# Shaping a minibinder against Rickettsia conorii RC0076

The starting design is an 89-residue helical minibinder, modelled against a patch of strands and a neighbouring helix on RC0076, an uncharacterized protein from Rickettsia conorii.

Target sequence: ANNDIIANKKVVKVEVSNEHLKTLNEASTLLISCVDFRLIDETDKLMKQLGLEDNFDKVSLPGASLALINDKYTYWGKTIEDTIEILQELHNIKQIVFLDHRECGAYKILIGQEQLNTKEKETAAHAAILNKARDIIKEKFPQLKVYTFLMGLDGVVEQIYEIPS

Starting design: GLLYSNSIFLNLMMKVMYEANKDPFVVIDAIQDADLNDPVYREIEETFEKWNAIYQKGDDADEAEKERLDARLEELMEELVAEYEAAQQ

The binder's N-terminal loop runs alongside target residues Y161 to I163, pairing backbone to backbone. From its first helix, L10 meets target F149 and Q159, and M14 meets target L50. Its second helix sets F25 among target L50, L52, V97 and Y147, with I28 alongside and D29 forming a salt bridge to target K145.

All structures and substitution effects here come from computational prediction, not measurement.

## 1. L2S and Y18D

Binder L2 shares a backbone hydrogen bond with target I163, while Y18 grazes target K48 and Q49. The pair is predicted to be neutral, so the starting design remains the running best. The pose shifts, S2 loses the bond and D18 has no stable partner, suggesting that this loop pairing is dispensable.

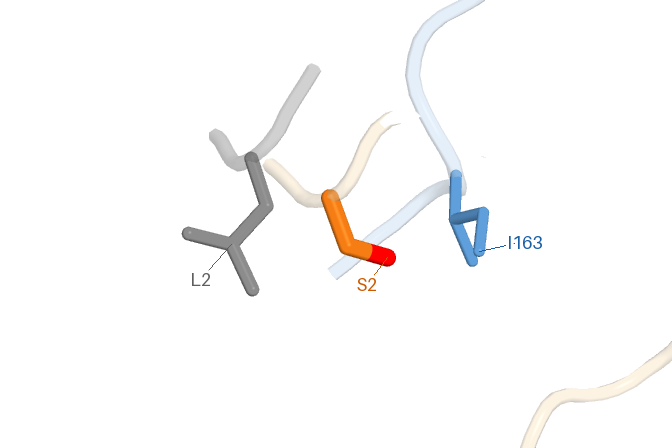
L2S beside target I163, with the old side chain gray, the new one orange and the target blue. These views use one predicted model apiece and draw its polar contacts as dashes; the discussion ignores those that don't recur across predictions.

## 2. L10N and M14I

In the first helix, L10 lies against target F149 and Q159, and M14 against target L50. Predicted affinity is slightly higher, and this becomes the running best. N10 keeps only Q159, while I14 reaches target Q49 as well as L50. Isoleucine's fit may offset the lost contact, though the two effects cannot be separated.

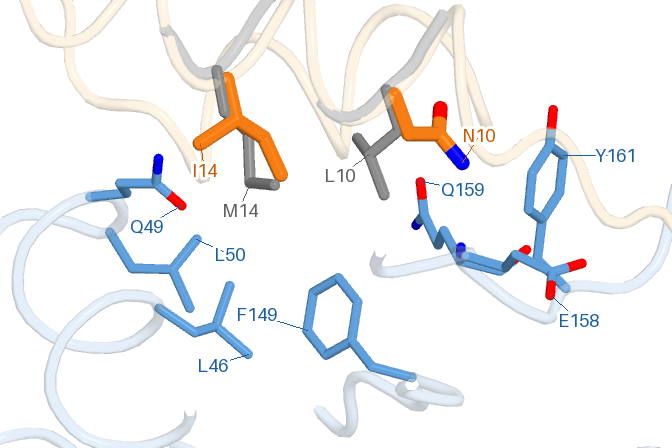
L10N and M14I among target Q49, L50, F149 and Q159.

## 3. L2F and Y18S

L2 pairs with the backbone of target I163, and Y18 now rests on target G51. The model finds no real change, and neither substitution is kept. In a shifted pose, F2 lies along target E162 to S165 and S18 skims target Q49. Binder L3 takes over the bond to I163, which may compensate.

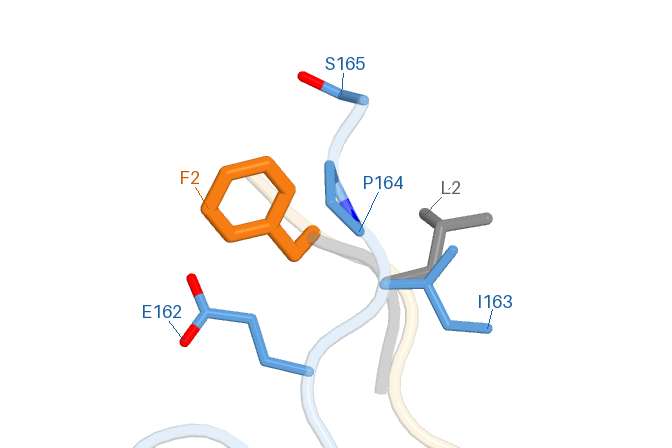
L2F with target E162 to S165, the old binder superposed on the new pose.

## 4. G1Q, N11G, A20K and Q32P

G1 brushes target E162 and I163, N11 brushes target V157, and A20 has no regular partner. Q32 hydrogen-bonds to target Q159 and leans on Y161. By the model, this variant is far less likely to bind, and it is dropped. It cannot be placed reliably. Proline and glycine both tend to destabilize helices, a plausible cause.

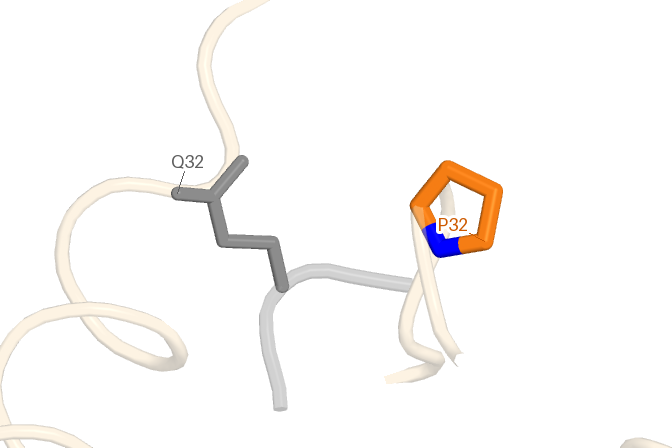
Q32P, the old binder superposed on the new pose, with no target residue near enough to draw.

## 5. N10S, D29Y and L36Y

N10 touches target Q159 and L36 target I163, while D29 links to target K145 by a salt bridge and Y147 by a hydrogen bond. The combination is predicted to be strongly deleterious and is discarded. No dependable pose emerges. Losing the aspartate's charge is a reasonable suspect, but the other substitutions may contribute.

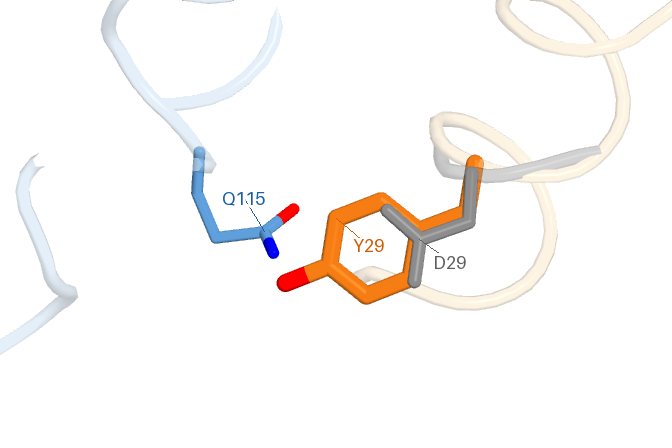
D29Y with target Q115, the old binder superposed on the new pose.

## 6. S7A, Y18S and I28M

S7 sits against target E158, Y18 against target G51, and I28 against target Y147 and F149. Predicted affinity slips slightly, so the running best stands. A7 retains E158, S18 grazes target Q49, and M28 adds target Q159. The pose shifts and binder D29 no longer lies against Y147, which might outweigh methionine's extra reach.

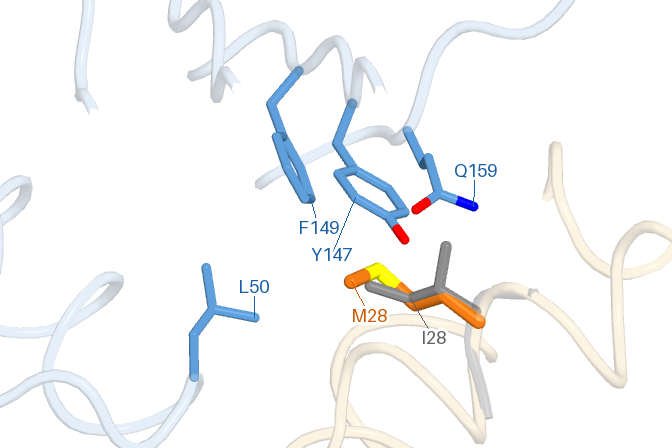
I28M with target L50, Y147, F149 and Q159.

## 7. S5G and I28M

S5 hydrogen-bonds to target E158, and I28 covers target Y147 and F149. The pair is predicted to be deleterious and is not kept. As the pose moves, G5 bonds to the backbone of target Q159, a residue M28 also reaches. Losing the serine hydroxyl or loosening the loop may be costly in this background.

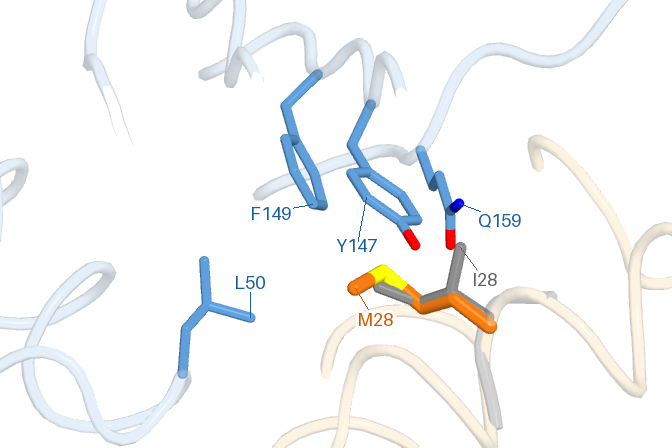
I28M beside target Y147, F149 and Q159.

## 8. S5R and S7Y

Both serines contact target E158, S5 through a hydrogen bond. Modelled affinity is essentially unchanged, as is the running best. The loop changes register: R5 pairs with the backbone of target Y161, and Y7 with that of target Q159. Main-chain bonding could explain why much larger side chains are tolerated.

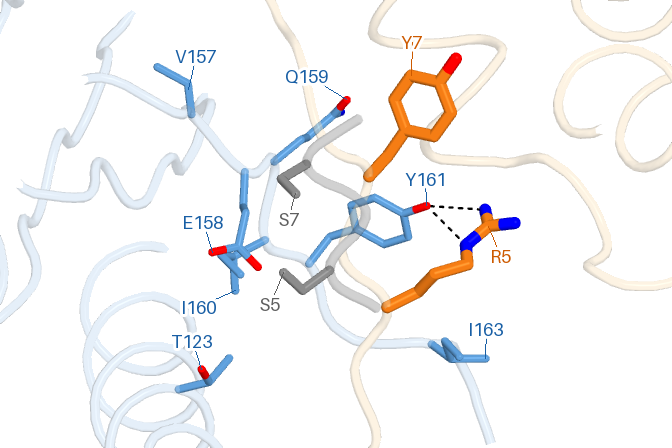
S5R and S7Y along target V157 to Y161 and I163.

## 9. Y4F, N10L, Y18S and N52D

Y4 pairs with the backbone of target Y161 and touches I163. N10 meets target Q159, Y18 meets target G51, and binder N52 has no lasting contact. The set is predicted to be neutral and is left behind. In the shifted pose, F4 bonds to the Q159 backbone and L10 regains target F149, while S18 and D52 are free. Gains and losses may cancel.

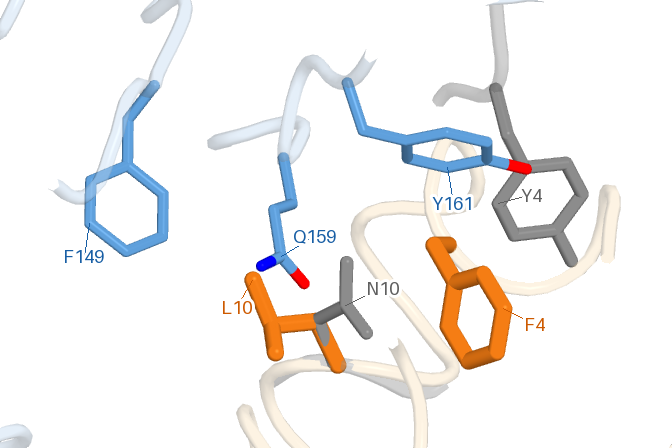
Y4F and N10L with target F149, Q159 and Y161, the old binder superposed on the new pose.

## 10. N10L and N11A

N10 rests on target Q159, and N11 just reaches target V157. Predicted affinity falls, and both asparagines stay. The binder shifts so that L10 meets V157, A11 touches nothing consistently, and P24 leaves target L50. Since leucine was tolerated in the previous variant, suspicion falls on N11A, although it is not tested alone.

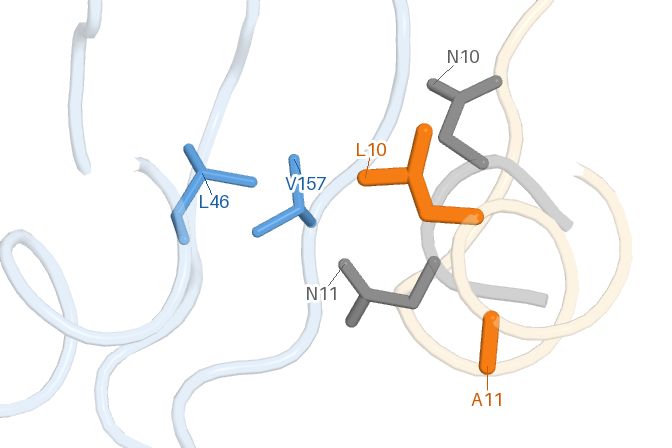
N10L and N11A with target L46 and V157, the old binder superposed on the new pose.

## 11. L3I, N10H and F25I

L3 contacts target A127 and E162, N10 contacts target Q159, and F25 nestles among target L50, L52, V97 and Y147. Binding becomes far less likely in the model, and the variant is rejected. Its placement is uncertain. Isoleucine may be too small to replace the ring in that hydrophobic cluster.

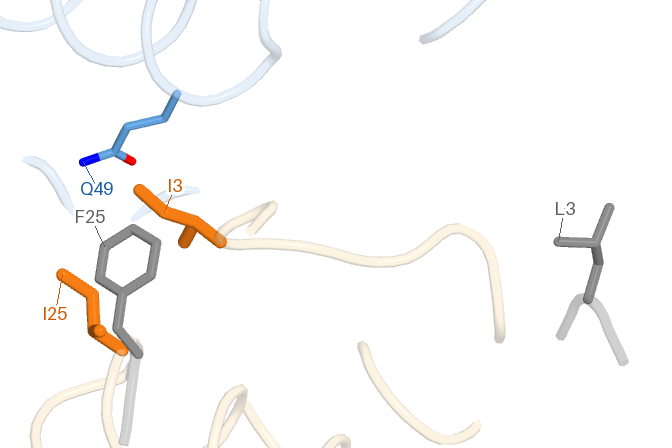
F25I and L3I with target Q49, the old binder superposed on the new pose.

## 12. L2Y and I14L

L2 bonds to the backbone of target I163, and I14 lies against target Q49 and L50. The predicted effect is neutral, leaving the running best in place. Y2 meets target N131 and E162 and hydrogen-bonds to D135, while L14 loses contact as the pose shifts. The new loop interactions may balance that loss.

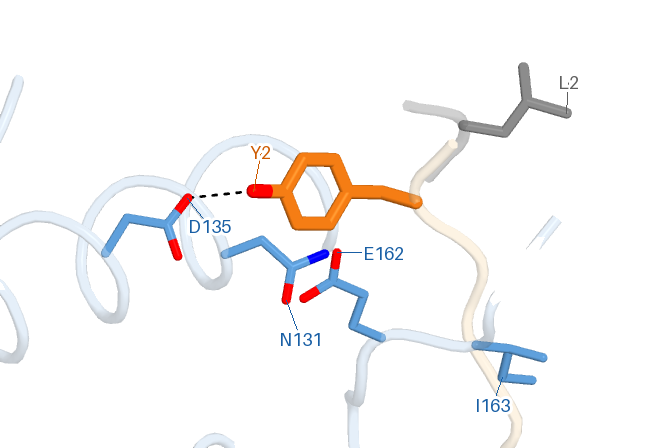
L2Y with target N131, D135, E162 and I163.

## 13. L2F, I14L, I28M and Q32Y

L2 pairs with target I163, I14 meets target Q49 and L50, I28 covers target Y147 and F149, and Q32 hydrogen-bonds to target Q159. Together the substitutions lower predicted affinity, and none is kept. The pose is too uncertain for contacts to explain the result.

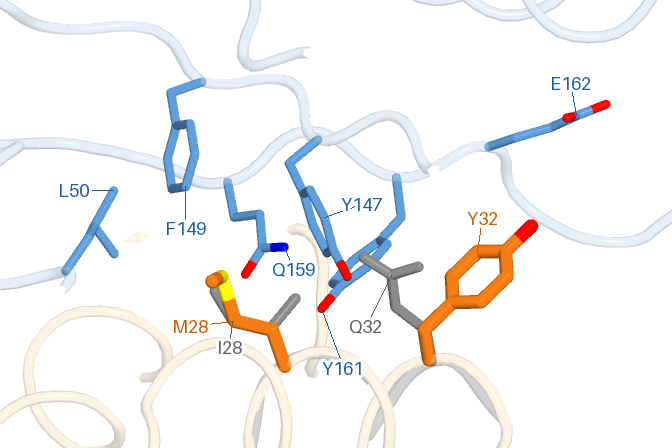
I28M and Q32Y with target Y147, F149, Q159 and Y161, the old binder superposed on the new pose.

## 14. F25S and L36I

F25 occupies the cluster of target L50, L52, V97 and Y147, while L36 touches target I163. Predicted affinity drops sharply, and the variant is set aside. The model settles on no clear arrangement. A small polar serine would probably leave the hydrophobic cluster unfilled.

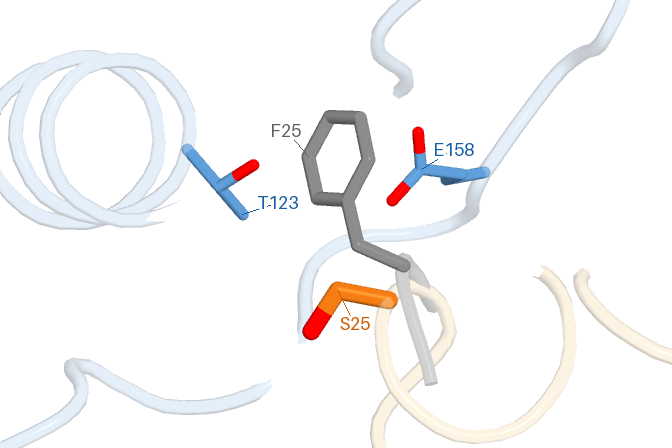
F25S with target T123 and E158, the old binder superposed on the new pose.

## 15. I14N and L36I

I14 rests on target Q49 and L50, and L36 on target I163. This pair is predicted to be deleterious, so the running best holds. N14 hydrogen-bonds to Q49 but leaves L50, I36 hardly reaches I163, and binder D29 loses its salt bridge. L36I is shared with the previous variant, which points to F25S for the much larger drop there.

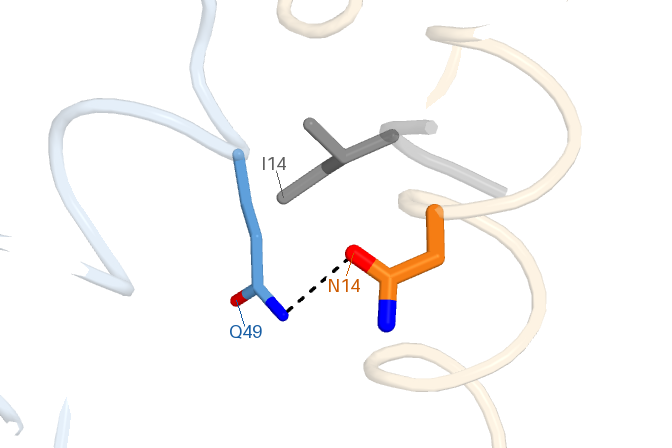
I14N with target Q49, the old binder superposed on the new pose.

## 16. Y4K, S7A, N10F and I28M

Y4 pairs with target Y161 and touches I163, S7 meets target E158, N10 meets target Q159, and I28 covers target Y147 and F149. By the model, this variant is more likely to bind, and it becomes the running best.

In the shifted pose, F10 spans target F149, V157 and Q159, and M28 adds Q159 to its aromatic partners. K4 stays against Y161 without the backbone bond, and A7 keeps E158. Earlier variants containing I28M all fared worse, so methionine may need a neighbour such as F10 to cover this surface well, though no single substitution can take the credit.

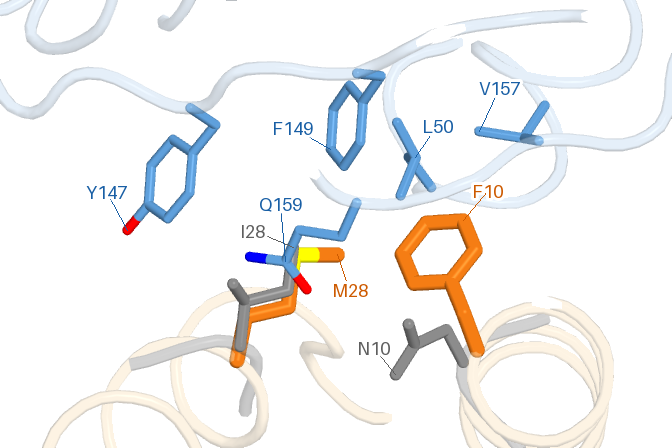
I28M and N10F with target Y147, F149, V157 and Q159, the old binder superposed on the new pose.

## 17. M13I, I31L and D60E

Binder I31 leans on target Y161, whereas M13 and D60 have no persistent target contact. Predicted affinity is lower, and the substitutions are not retained. I13 and E60 remain free, L31 only grazes Y161, and binder N11 loses a hydrogen bond to the backbone of target V157. Isoleucine's shape may suit Y161 better.

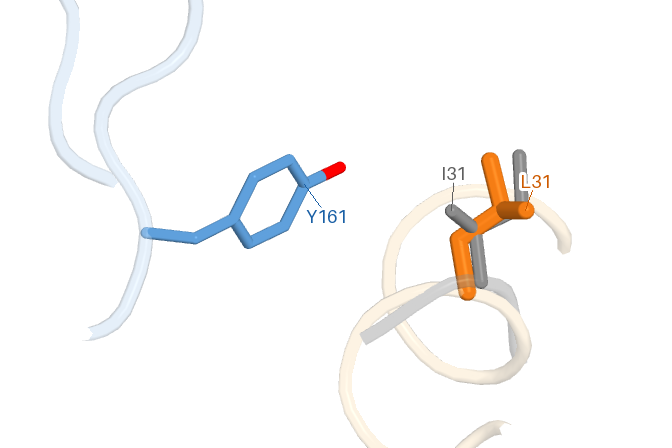
I31L beside target Y161.

## 18. S5G, K15R and Y18S

S5 now only brushes target Y161, K15 has no stable partner, and Y18 lies against target K48 and Q49. The set is predicted to be beneficial and becomes the running best. G5 skims target E158, Q159 and Y161, R15 stays free, and S18 grazes Q49, so the contacts do not explain the gain. Unlike in variant 7, S5 has no hydrogen bond to lose, which may make glycine easier to accept.

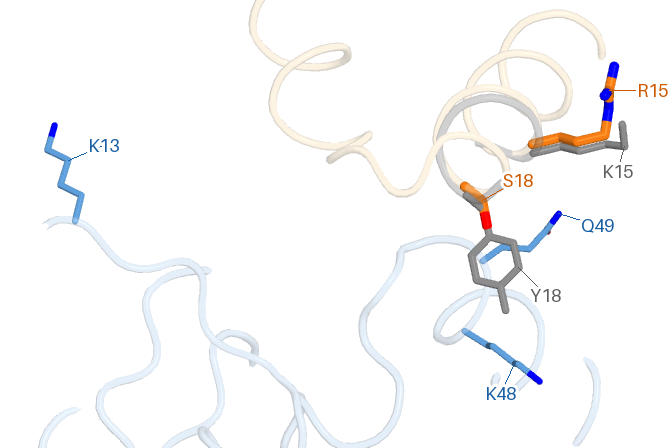
Y18S and K15R with target K13, K48 and Q49.

## The best design and what the target wants

Variant 18 is the best overall, with a confidently modelled interface and far higher predicted affinity than the start. It carries Y4K, S5G, S7A, L10F, M14I, K15R, Y18S and I28M.

Final design: GLLKGNAIFFNLMIRVMSEANKDPFVVMDAIQDADLNDPVYREIEETFEKWNAIYQKGDDADEAEKERLDARLEELMEELVAEYEAAQQ

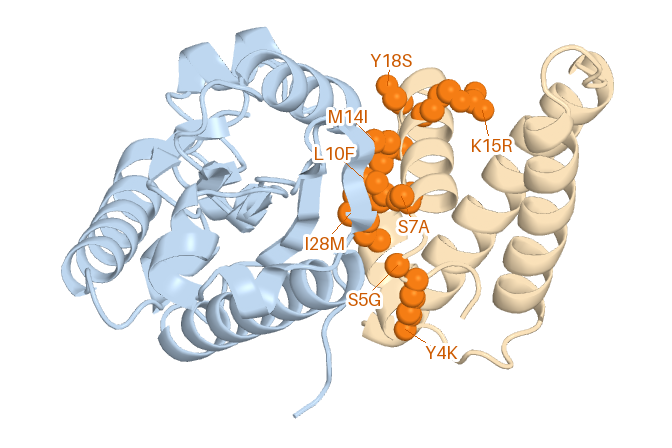
The final complex, with the target pale blue, the binder pale orange and side chains that differ from the start as orange spheres.

The predictions favor a hydrophobic centre built from two binder helices. Aromatic F25 sits among target L50, L52, V97 and Y147, with P24 beside it. Aromatic F10 and flexible M28, favored in combination, cover the target surface around F149 and Q159. Isoleucines at binder positions 14 and 31 flank this centre, against target Q49 and Y161 respectively.

Around it, the predictions favor keeping the polar links: D29 to target K145 and Y147, N11 to the backbone of target V157, and Q32 to that of target E162. The binder's N-terminal loop accepts varied side chains, and position 18 needs no aromatic ring.

The changes to avoid, each inferred from variants with several substitutions, are a smaller or polar residue at binder position 25, loss of the carboxylate at 29, and glycine or proline in place of the helical residues at 11 and 32.